A protein surface that mixes carboxylates, aromatic rings and exposed backbone poses a chemical problem: a binder must cover the nonpolar parts while compensating each polar group for the water it loses. The Knr4/Smi1-like domain-containing protein from Flavobacteriaceae presented such a surface to an 88-residue helical minibinder.

Target sequence, possibly one domain of the protein: MKMPNKIVIQNPNPFSQNEITKLENLTGLTFTLELSTFFKNYAGGKPTIDGKDCQIDIIYQDGWKSSNVLVEIASFLSIQDSWQYISYLQEFRDHFEIPDRYVQVEKLIPIIKLMNATVYYATEGMHAGKIYYVDNGDFGILKISNSLDEFFNKLSPK

Starting binder: SRRERIRRLARRFRRFRRDFLRFLQERGEEFEYPEEEPPPKSLEEVLEVLAFRFRYYAPVFERFREEVPEEIRRQFEEIRRMLEELRR

The predicted pose of the binder on its target:
């Protein structure tokens, strides 16, 4: 993966290889090169464009109609955050109403904090590399990107 | 059970949020969350998050009460009632 030139990452606290390996062992998952590269270079940082905080357009599909909301990026997850955020999906697995049965929540790894939600990366299986929005209060989950590259190209300044 | 009632509240809230945000968007109105919300660690924290969100949505909803479709108004009142019962 490569970060678009317009995005400046402030104050990253990247994962060591040992920390990545520990997360892989704790989750039983094998991280893609894309995910490992993201963790090693950008984890814990905050993206900006032209000195402004970033946001992303989240599109909700409701039958034949859609709606959208711009959601601010709070920061990329740090190693200190990762375990708490992993546990959320697993502990509340039966509460999520997934409109698409292709999502395997046990294969999702948290990567980015939004103001009201968490962004997850699919590590394995037919959905590997896809990016999911998971609401932190209403148990909503939806796919928002097919890759990290696509996700970062969608960021805009606030 | 309490667990089931909180799950039902979250589902109702998600439907209301989707419908109301669409209503606002169609009228060119912006809506932003005021604070960072980490993932809840328990169902009681889910309830706290939803109660906070409702308090934030309420003044915006009241500004548009006479314009919103009846279904959205009914959803809002149902959520208010459910929150009052669960937080009693």
């Amino acid at each position: 993966m490569k970060m678009p030139n317009k995005i400046v990452i402030q104050n990253p606290n990247p994962f060591s290889q040992n920390e990545i390996t520990k997360l892989e062992n704790l989750t039983g998952l094998t991280f893609t090169l894309e995910l490992s590269t993201f963790f090693k270079n950008y984890a814990g940082g905050k993206p900006t464009i032209d000195g402004k905080d970033c946001q992303i357009d989240i599109i909700y599909q409701d039958g034949w109609k859609s709606s959208n909301v711009l959601v601010e990026i709070a920061s990329f997850l740090s190693i200190q955050d990762s375990w708490q955020y992993i546990s959320y999906l697993q502990e509340f697995r039966d509460h999520f109403e997934i409109p698409d049965r292709y999502v395997q929540v046990e294969k999702l790894i948290p990567i980015i904090k939004l103001m009201n939600a968490t962004v997850y990366y699919a590590t394995e299986g037919m959905h590997a590399g896809k990016i999911y929005y998971v609401d932190n209060g209403d148990f909503g989950i939806l796919k928002i990107s097919n890759s990290l590259d696509e996700f970062f190209n969608k960021l805009s300044p606030k | 059970s309490r667990r089931e009632r909180i799950r039902r509240l979250a589902r109702r809230f998600r439907r209301f949020r989707r419908d109301f945000l669409r209503f606002l968007q169609e009228r060119g109105e912006e809506f932003e969350y005021p604070e960072e919300e980490p993932p809840p660690k328990s169902l009681e924290e889910v309830l706290e998050v939803l109660a906070f969100r409702f308090r934030y949505y309420a003044p915006v909803f009241e500004r548009f009460r006479e314009e919103v479709p009846e279904e959205i108004r009914r959803q809002f009142e149902e959520i208010r009632r459910m929150l009052e019962e669960l937080r009693r």

All structures and outcomes came from computation, and none was measured experimentally. Each trial added several mutations to the parent sequence, meaning the best binder so far, so explanations involving any single mutation are inferences.

## Trial 1: Both interface helices

With Arg3 to Lys, Ala10 to Leu, Arg14 to Asp and Leu43 to Phe, predicted affinity went down. Binder Arg14 had formed a salt bridge with target Glu97 and hydrogen bonds to the target backbone at Asp138 and Phe139. Aspartate lost these and put its negative charge beside target Asp138, a likely source of repulsion. Binder Phe43 lay against target His95, whereas leucine had met target Phe92. The starting design was retained.

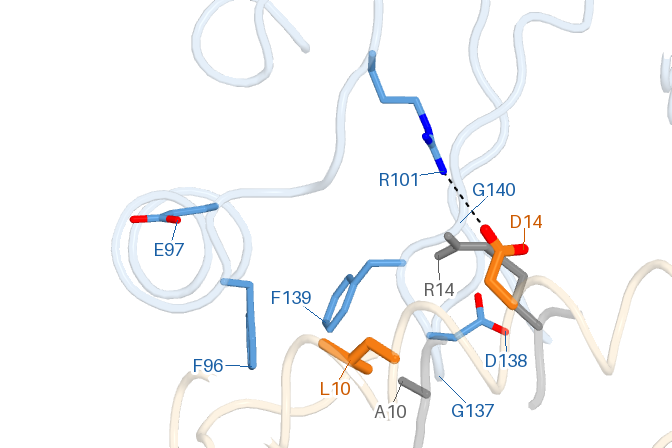
Arg14 to Asp and Ala10 to Leu near target Glu97, Asp138 and Phe139, with old side chains gray, new ones orange and target residues blue. Here and below, any dashes link polar atoms that lie close in one sampled model; the text goes by what most predictions agree on, which may be fewer bonds.

## Trial 2: Helix 1 and the loop

Introduced into the binder, Arg7 to Glu, Glu37 to Asn and Pro38 to Leu severely compromised predicted affinity. No reliable binding arrangement emerged. Binder Glu37 had paired backbone to backbone with target Met115, and removing the rigid proline next door may have loosened that stretch.

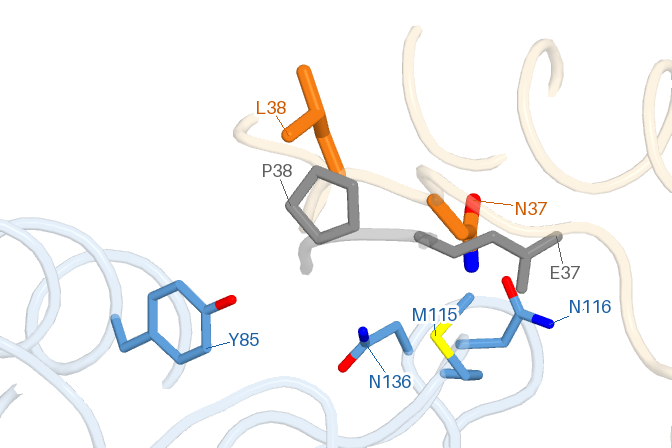
Glu37 to Asn and Pro38 to Leu beside target Tyr85, Met115, Asn116 and Asn136.

## Trial 3: Exchanging tyrosines

When Tyr33 to Thr, Lys41 to His and Val49 to Tyr were modeled, the complex was greatly destabilized, and its geometry became uncertain. Binder Tyr33 had rested on target Asn116, which the shorter threonine might not reach. A bulky ring at binder position 49 may also have crowded target Asn136 and Gly137.

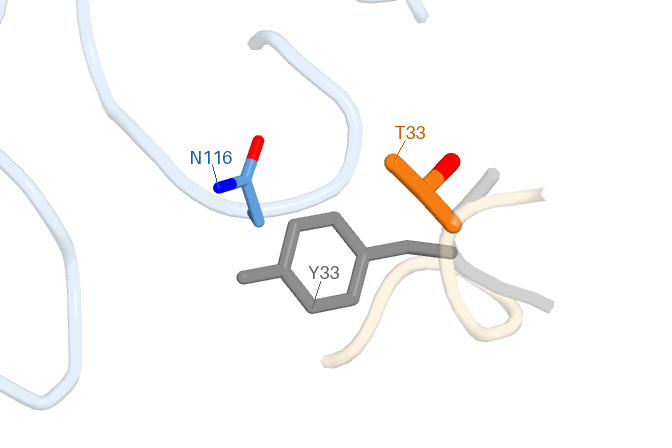
Tyr33 to Thr near target Asn116, overlaid on the parent's pose.

## Trial 4: Two arginines and a valine

Predicted affinity fell sharply for Arg3 to Asn, Arg14 to Ile and Val49 to Glu. The binder could not be placed reliably. Isoleucine had no way to supply the hydrogen bonds of binder Arg14, and all three mutations made the binder's charge more negative, probably a poor match for the target's carboxylates.

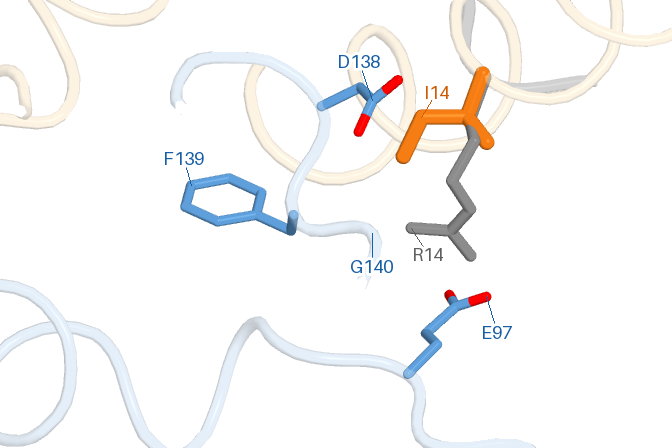
Arg14 to Ile near target Glu97, Asp138 and Phe139, superimposed on the parent's pose.

## Trial 5: Moving positive charges

Together, Arg18 to Gln, Glu32 to Lys and Leu50 to Lys gave a much weaker predicted affinity. Binder Gln18 gave up the salt bridge to target Asp62, while binder Lys32 approached the like charge of target Lys158. Binder Lys50 gained a hydrogen bond to the backbone of target Gly137, perhaps too little to repay placing a charge where leucine had fitted.

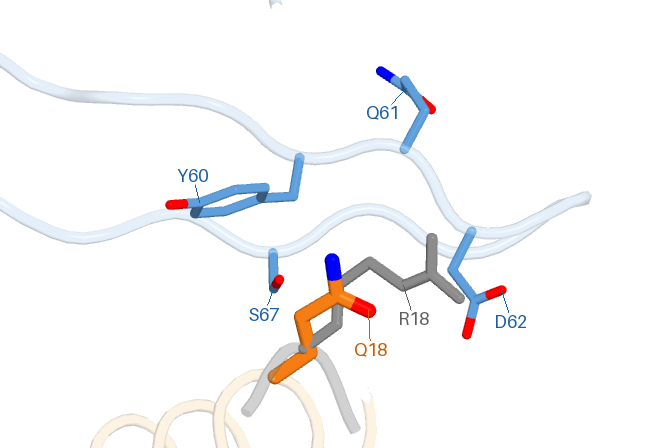
Arg18 to Gln beside target Tyr60 and Asp62.

## Trial 6: Three amides

Modeling Arg22 to Gln, Glu30 to Asn and Lys41 to Gln stabilized the complex. Binder Arg22 had lain against target Lys65, so a neutral glutamine plausibly relieved repulsion, even though it only grazed the surface. Binder Gln41 also made only light contact, and binder Asn30 had no steady partner. All three mutations entered the parent sequence.

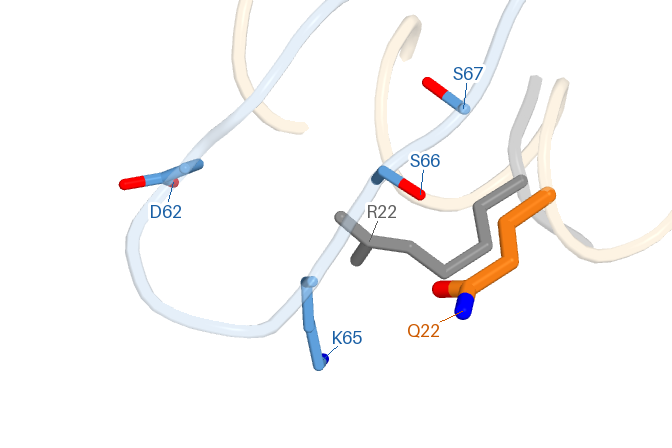
Arg22 to Gln beside target Lys65, Ser66 and Ser67.

## Trial 7: Nonpolar side chains

For Arg3 to Leu, Phe31 to Ile, Ser42 to Val and Arg53 to Met, predicted affinity dropped steeply, leaving no dependable model of the complex. Binder Arg53 had formed a salt bridge with target Asp135 and a hydrogen bond to the backbone of target Asn116. Methionine offered length but could replace neither interaction.

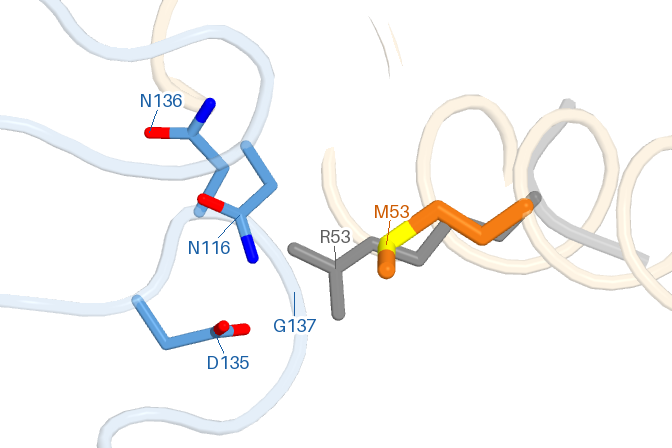
Arg53 to Met near target Asn116 and Asp135, overlaid on the parent's pose.

## Trial 8: An alanine and two glutamines

Introducing Arg14 to Ala, Glu32 to Gln and Ser42 to Gln badly compromised the expected affinity. The binding mode was unresolved. Binder residues 32 and 42 had only brushed the target, so losing the contact of binder Arg14 with target Asp138 seemed the likelier cause, although a larger residue 42 might have crowded target Phe92.

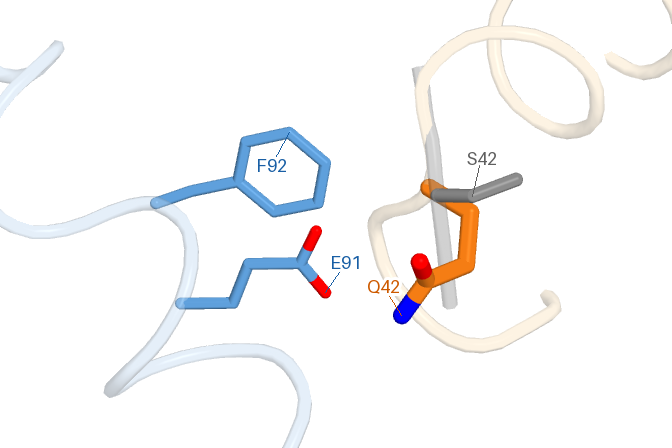
Ser42 to Gln near target Glu91 and Phe92, superimposed on the parent's pose.

## Trial 9: Mostly conservative exchanges

When Arg17 to Lys, Leu21 to Phe, Glu35 to Arg and Leu83 to Ile were modeled, the complex was stabilized. Binder Lys17 kept the salt bridges to target Asp135 and Asp138 and hydrogen-bonded to target Tyr60. Binder Phe21 met target Tyr60 and Val69 as leucine had, but its broad ring may have covered them better. The other two positions made little or no contact. All four mutations were carried forward.

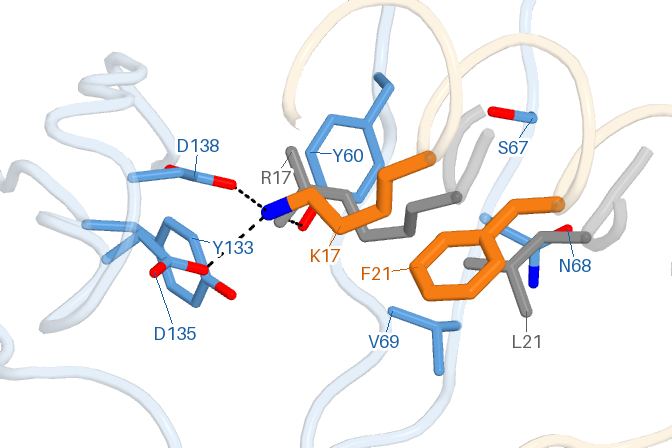
Arg17 to Lys and Leu21 to Phe among target Tyr60, Val69, Asp135 and Asp138.

## Trial 10: Position 18 and two outlying sites

Predicted affinity went up with Arg18 to Val, Glu29 to Tyr and Pro59 to Arg. Binder Val18 traded the salt bridge with target Asp62 for packing across target Tyr60, Gln61, Asp62, Lys65 and Ser66. Nearby, binder Asp19 gained a salt bridge to target Lys65, and binder Gln22 a hydrogen bond to the backbone of target Ser66.

A compact side chain may have let the helix settle against these strands, as the longer Gln18 had not. The other mutations made no steady target contact but could have acted through the fold. All three joined the parent sequence.

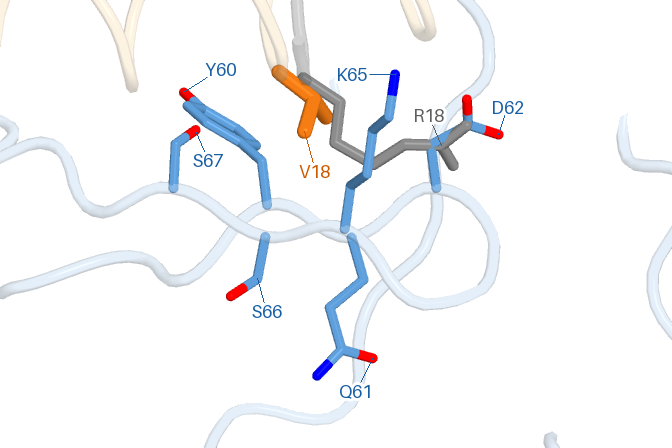
Arg18 to Val against target Tyr60, Gln61, Asp62, Lys65 and Ser66.

## Trial 11: Three basic residues and a glutamine

The combination of Arg15 to Asp, Lys17 to Trp, Gln41 to Met and Arg53 to Gln gave a far poorer predicted affinity, with no trustworthy placement of the binder. Binder Lys17 and Arg53 had both paired with target Asp135 and Asp138, and removing both charges probably left that acidic pair uncompensated.

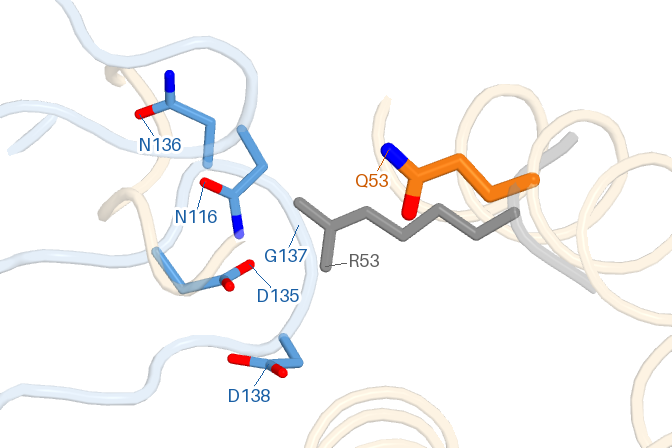
Arg53 to Gln near target Asn116, Asp135 and Asp138, overlaid on the parent's pose.

## Trial 12: Arginines along helix 1

With Lys17 to Arg, Val18 to Arg and Gln25 to Arg, the modeled complex was strongly destabilized. Binder Arg18 and Arg25 formed salt bridges to target Asp62 and Asp57, respectively. However, valine's broad packing disappeared, binder Phe21 left target Tyr60, and binder Gln22 lost its hydrogen bond. Close fit apparently mattered more here than additional ion pairs.

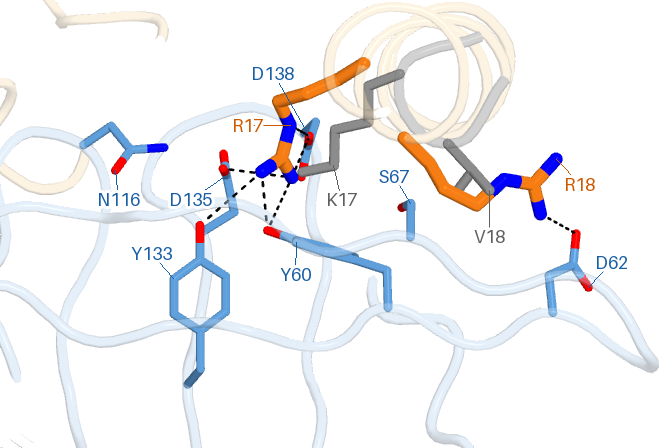
Val18 to Arg and Lys17 to Arg near target Tyr60, Asp62, Asp135 and Asp138.

## Trial 13: Two aromatic and two polar residues

Predicted affinity plunged for Phe13 to Asn, Gln22 to Met, Tyr33 to Asp and Glu36 to Ala. The new contacts could not be established. The mutations removed side chains that had hydrogen-bonded to target Ser66 and Asn116, as well as the salt bridge from binder Glu36 to target Lys113. Any of these losses could have contributed.

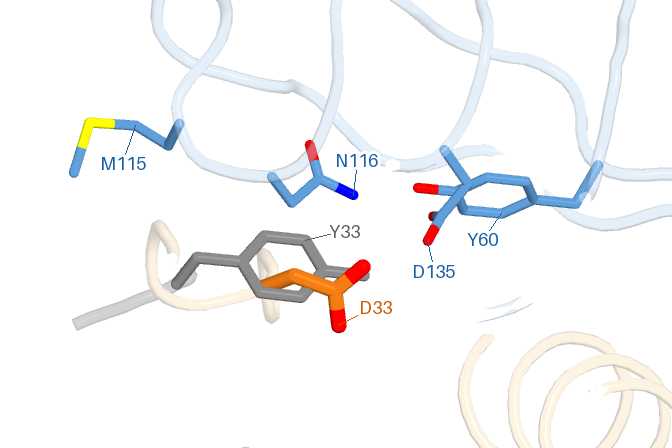
Tyr33 to Asp near target Asn116 and Asp135, superimposed on the parent's pose.

## Trial 14: Two arginines and a proline

Placed in the binder, Arg15 to Asn, Arg35 to Tyr and Pro39 to Asn compromised predicted affinity. Neither arginine had made much contact. Binder Asn39 still touched target Tyr85 and Tyr88, but lost proline's packing against target Asn136 and its backbone hydrogen bond to target Gln84. The proline ring may have held the loop in a suitable shape.

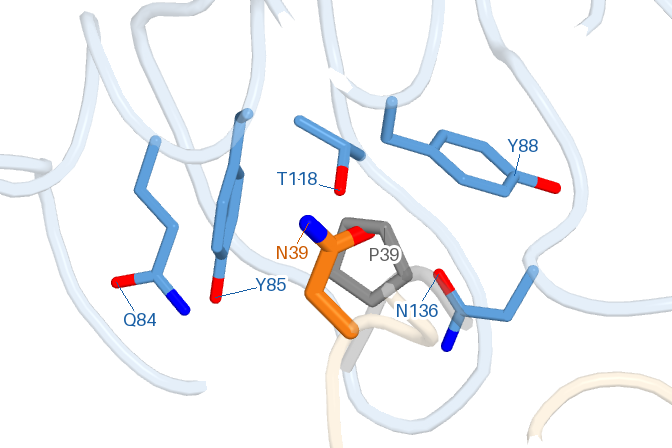
Pro39 to Asn among target Gln84, Tyr85, Tyr88 and Asn136.

## Trial 15: Two lysines and a valine

When Arg14 to Lys, Ser42 to Val and Leu43 to Lys were modeled, the complex was greatly destabilized and had no well-defined arrangement. Binder Lys14 preserved the charge but lacked the branched hydrogen-bonding group of arginine, which had engaged the backbone of target Asp138. Binder Lys43 put a charge where leucine had covered target Phe92 and His95, another plausible cost.

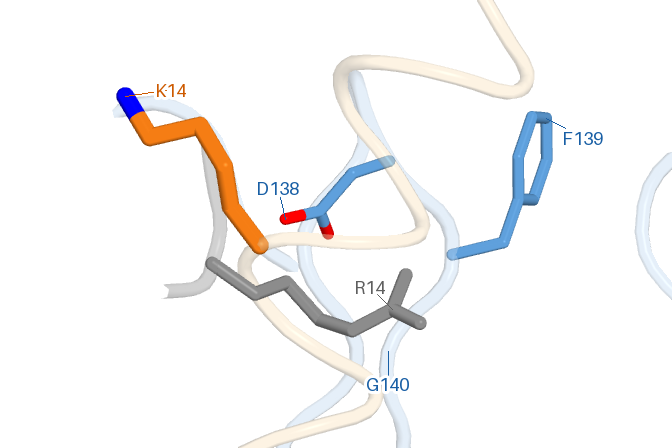
Arg14 to Lys beside target Asp138, Phe139 and Gly140.

## Trial 16: A phenylalanine and two glutamines

Predicted affinity declined with Phe21 to Tyr, Gln22 to Arg and Gln41 to Leu. Binder Tyr21 kept the same packing partners, and binder Leu41 reached target Gln84. Binder Arg22 lost the hydrogen bond to target Ser66 and returned positive charge to the vicinity of target Lys65, consistent with the repulsion inferred in trial 6. The parent sequence was kept.

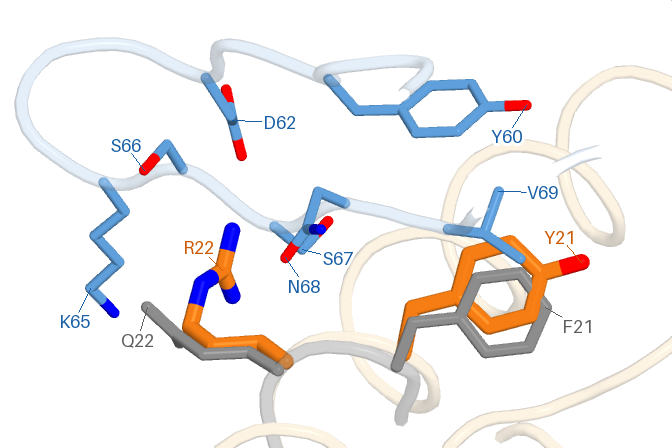
Phe21 to Tyr and Gln22 to Arg near target Tyr60, Lys65, Ser66 and Val69.

## What the predictions favored

The best design combined the mutations of trials 6, 9 and 10. Its interface was modeled with confidence, and it was predicted to bind far better than the starting design.

Final binder: SRRERIRRLARRFRRFKVDFFQFLQERGYNFEYPREEPPPQSLEEVLEVLAFRFRYYARVFERFREEVPEEIRRQFEEIRRMIEELRR

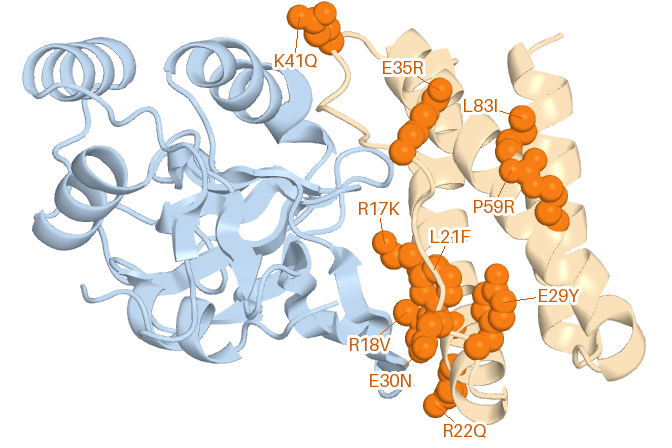
The final complex, with the target pale blue, the binder pale orange and side chains that differ from the start as orange spheres.

The predictions favored positive charge facing target Asp135 and Asp138, supplied by binder Lys17 and Arg53, with Arg14 bonding to the adjacent target backbone. Binder Arg3, Arg7 and Arg11 extended this pairing to target Asp94 and Glu97. Along the target strands from Tyr60 to Val69, the preference shifted to close packing and neutral hydrogen bonds: a compact Val18, an aromatic Phe21, and Gln22 and Gln25 on the binder, with its Asp19 meeting target Lys65.

The favored binder loop kept Tyr33 against target Asn116, an acidic Glu36 for target Lys113, and the backbone of Glu37 paired with target Met115. Binder Pro39, Pro40, Leu43 and Val46 gave nonpolar cover to the target's aromatic rings.

Although no mutation was tested alone, the predictions argued against replacing binder Arg14, Tyr33, Arg53 or the loop prolines, placing lysine at binder positions 43 or 50, and lining the target strands with arginines at binder positions 18, 22 and 25.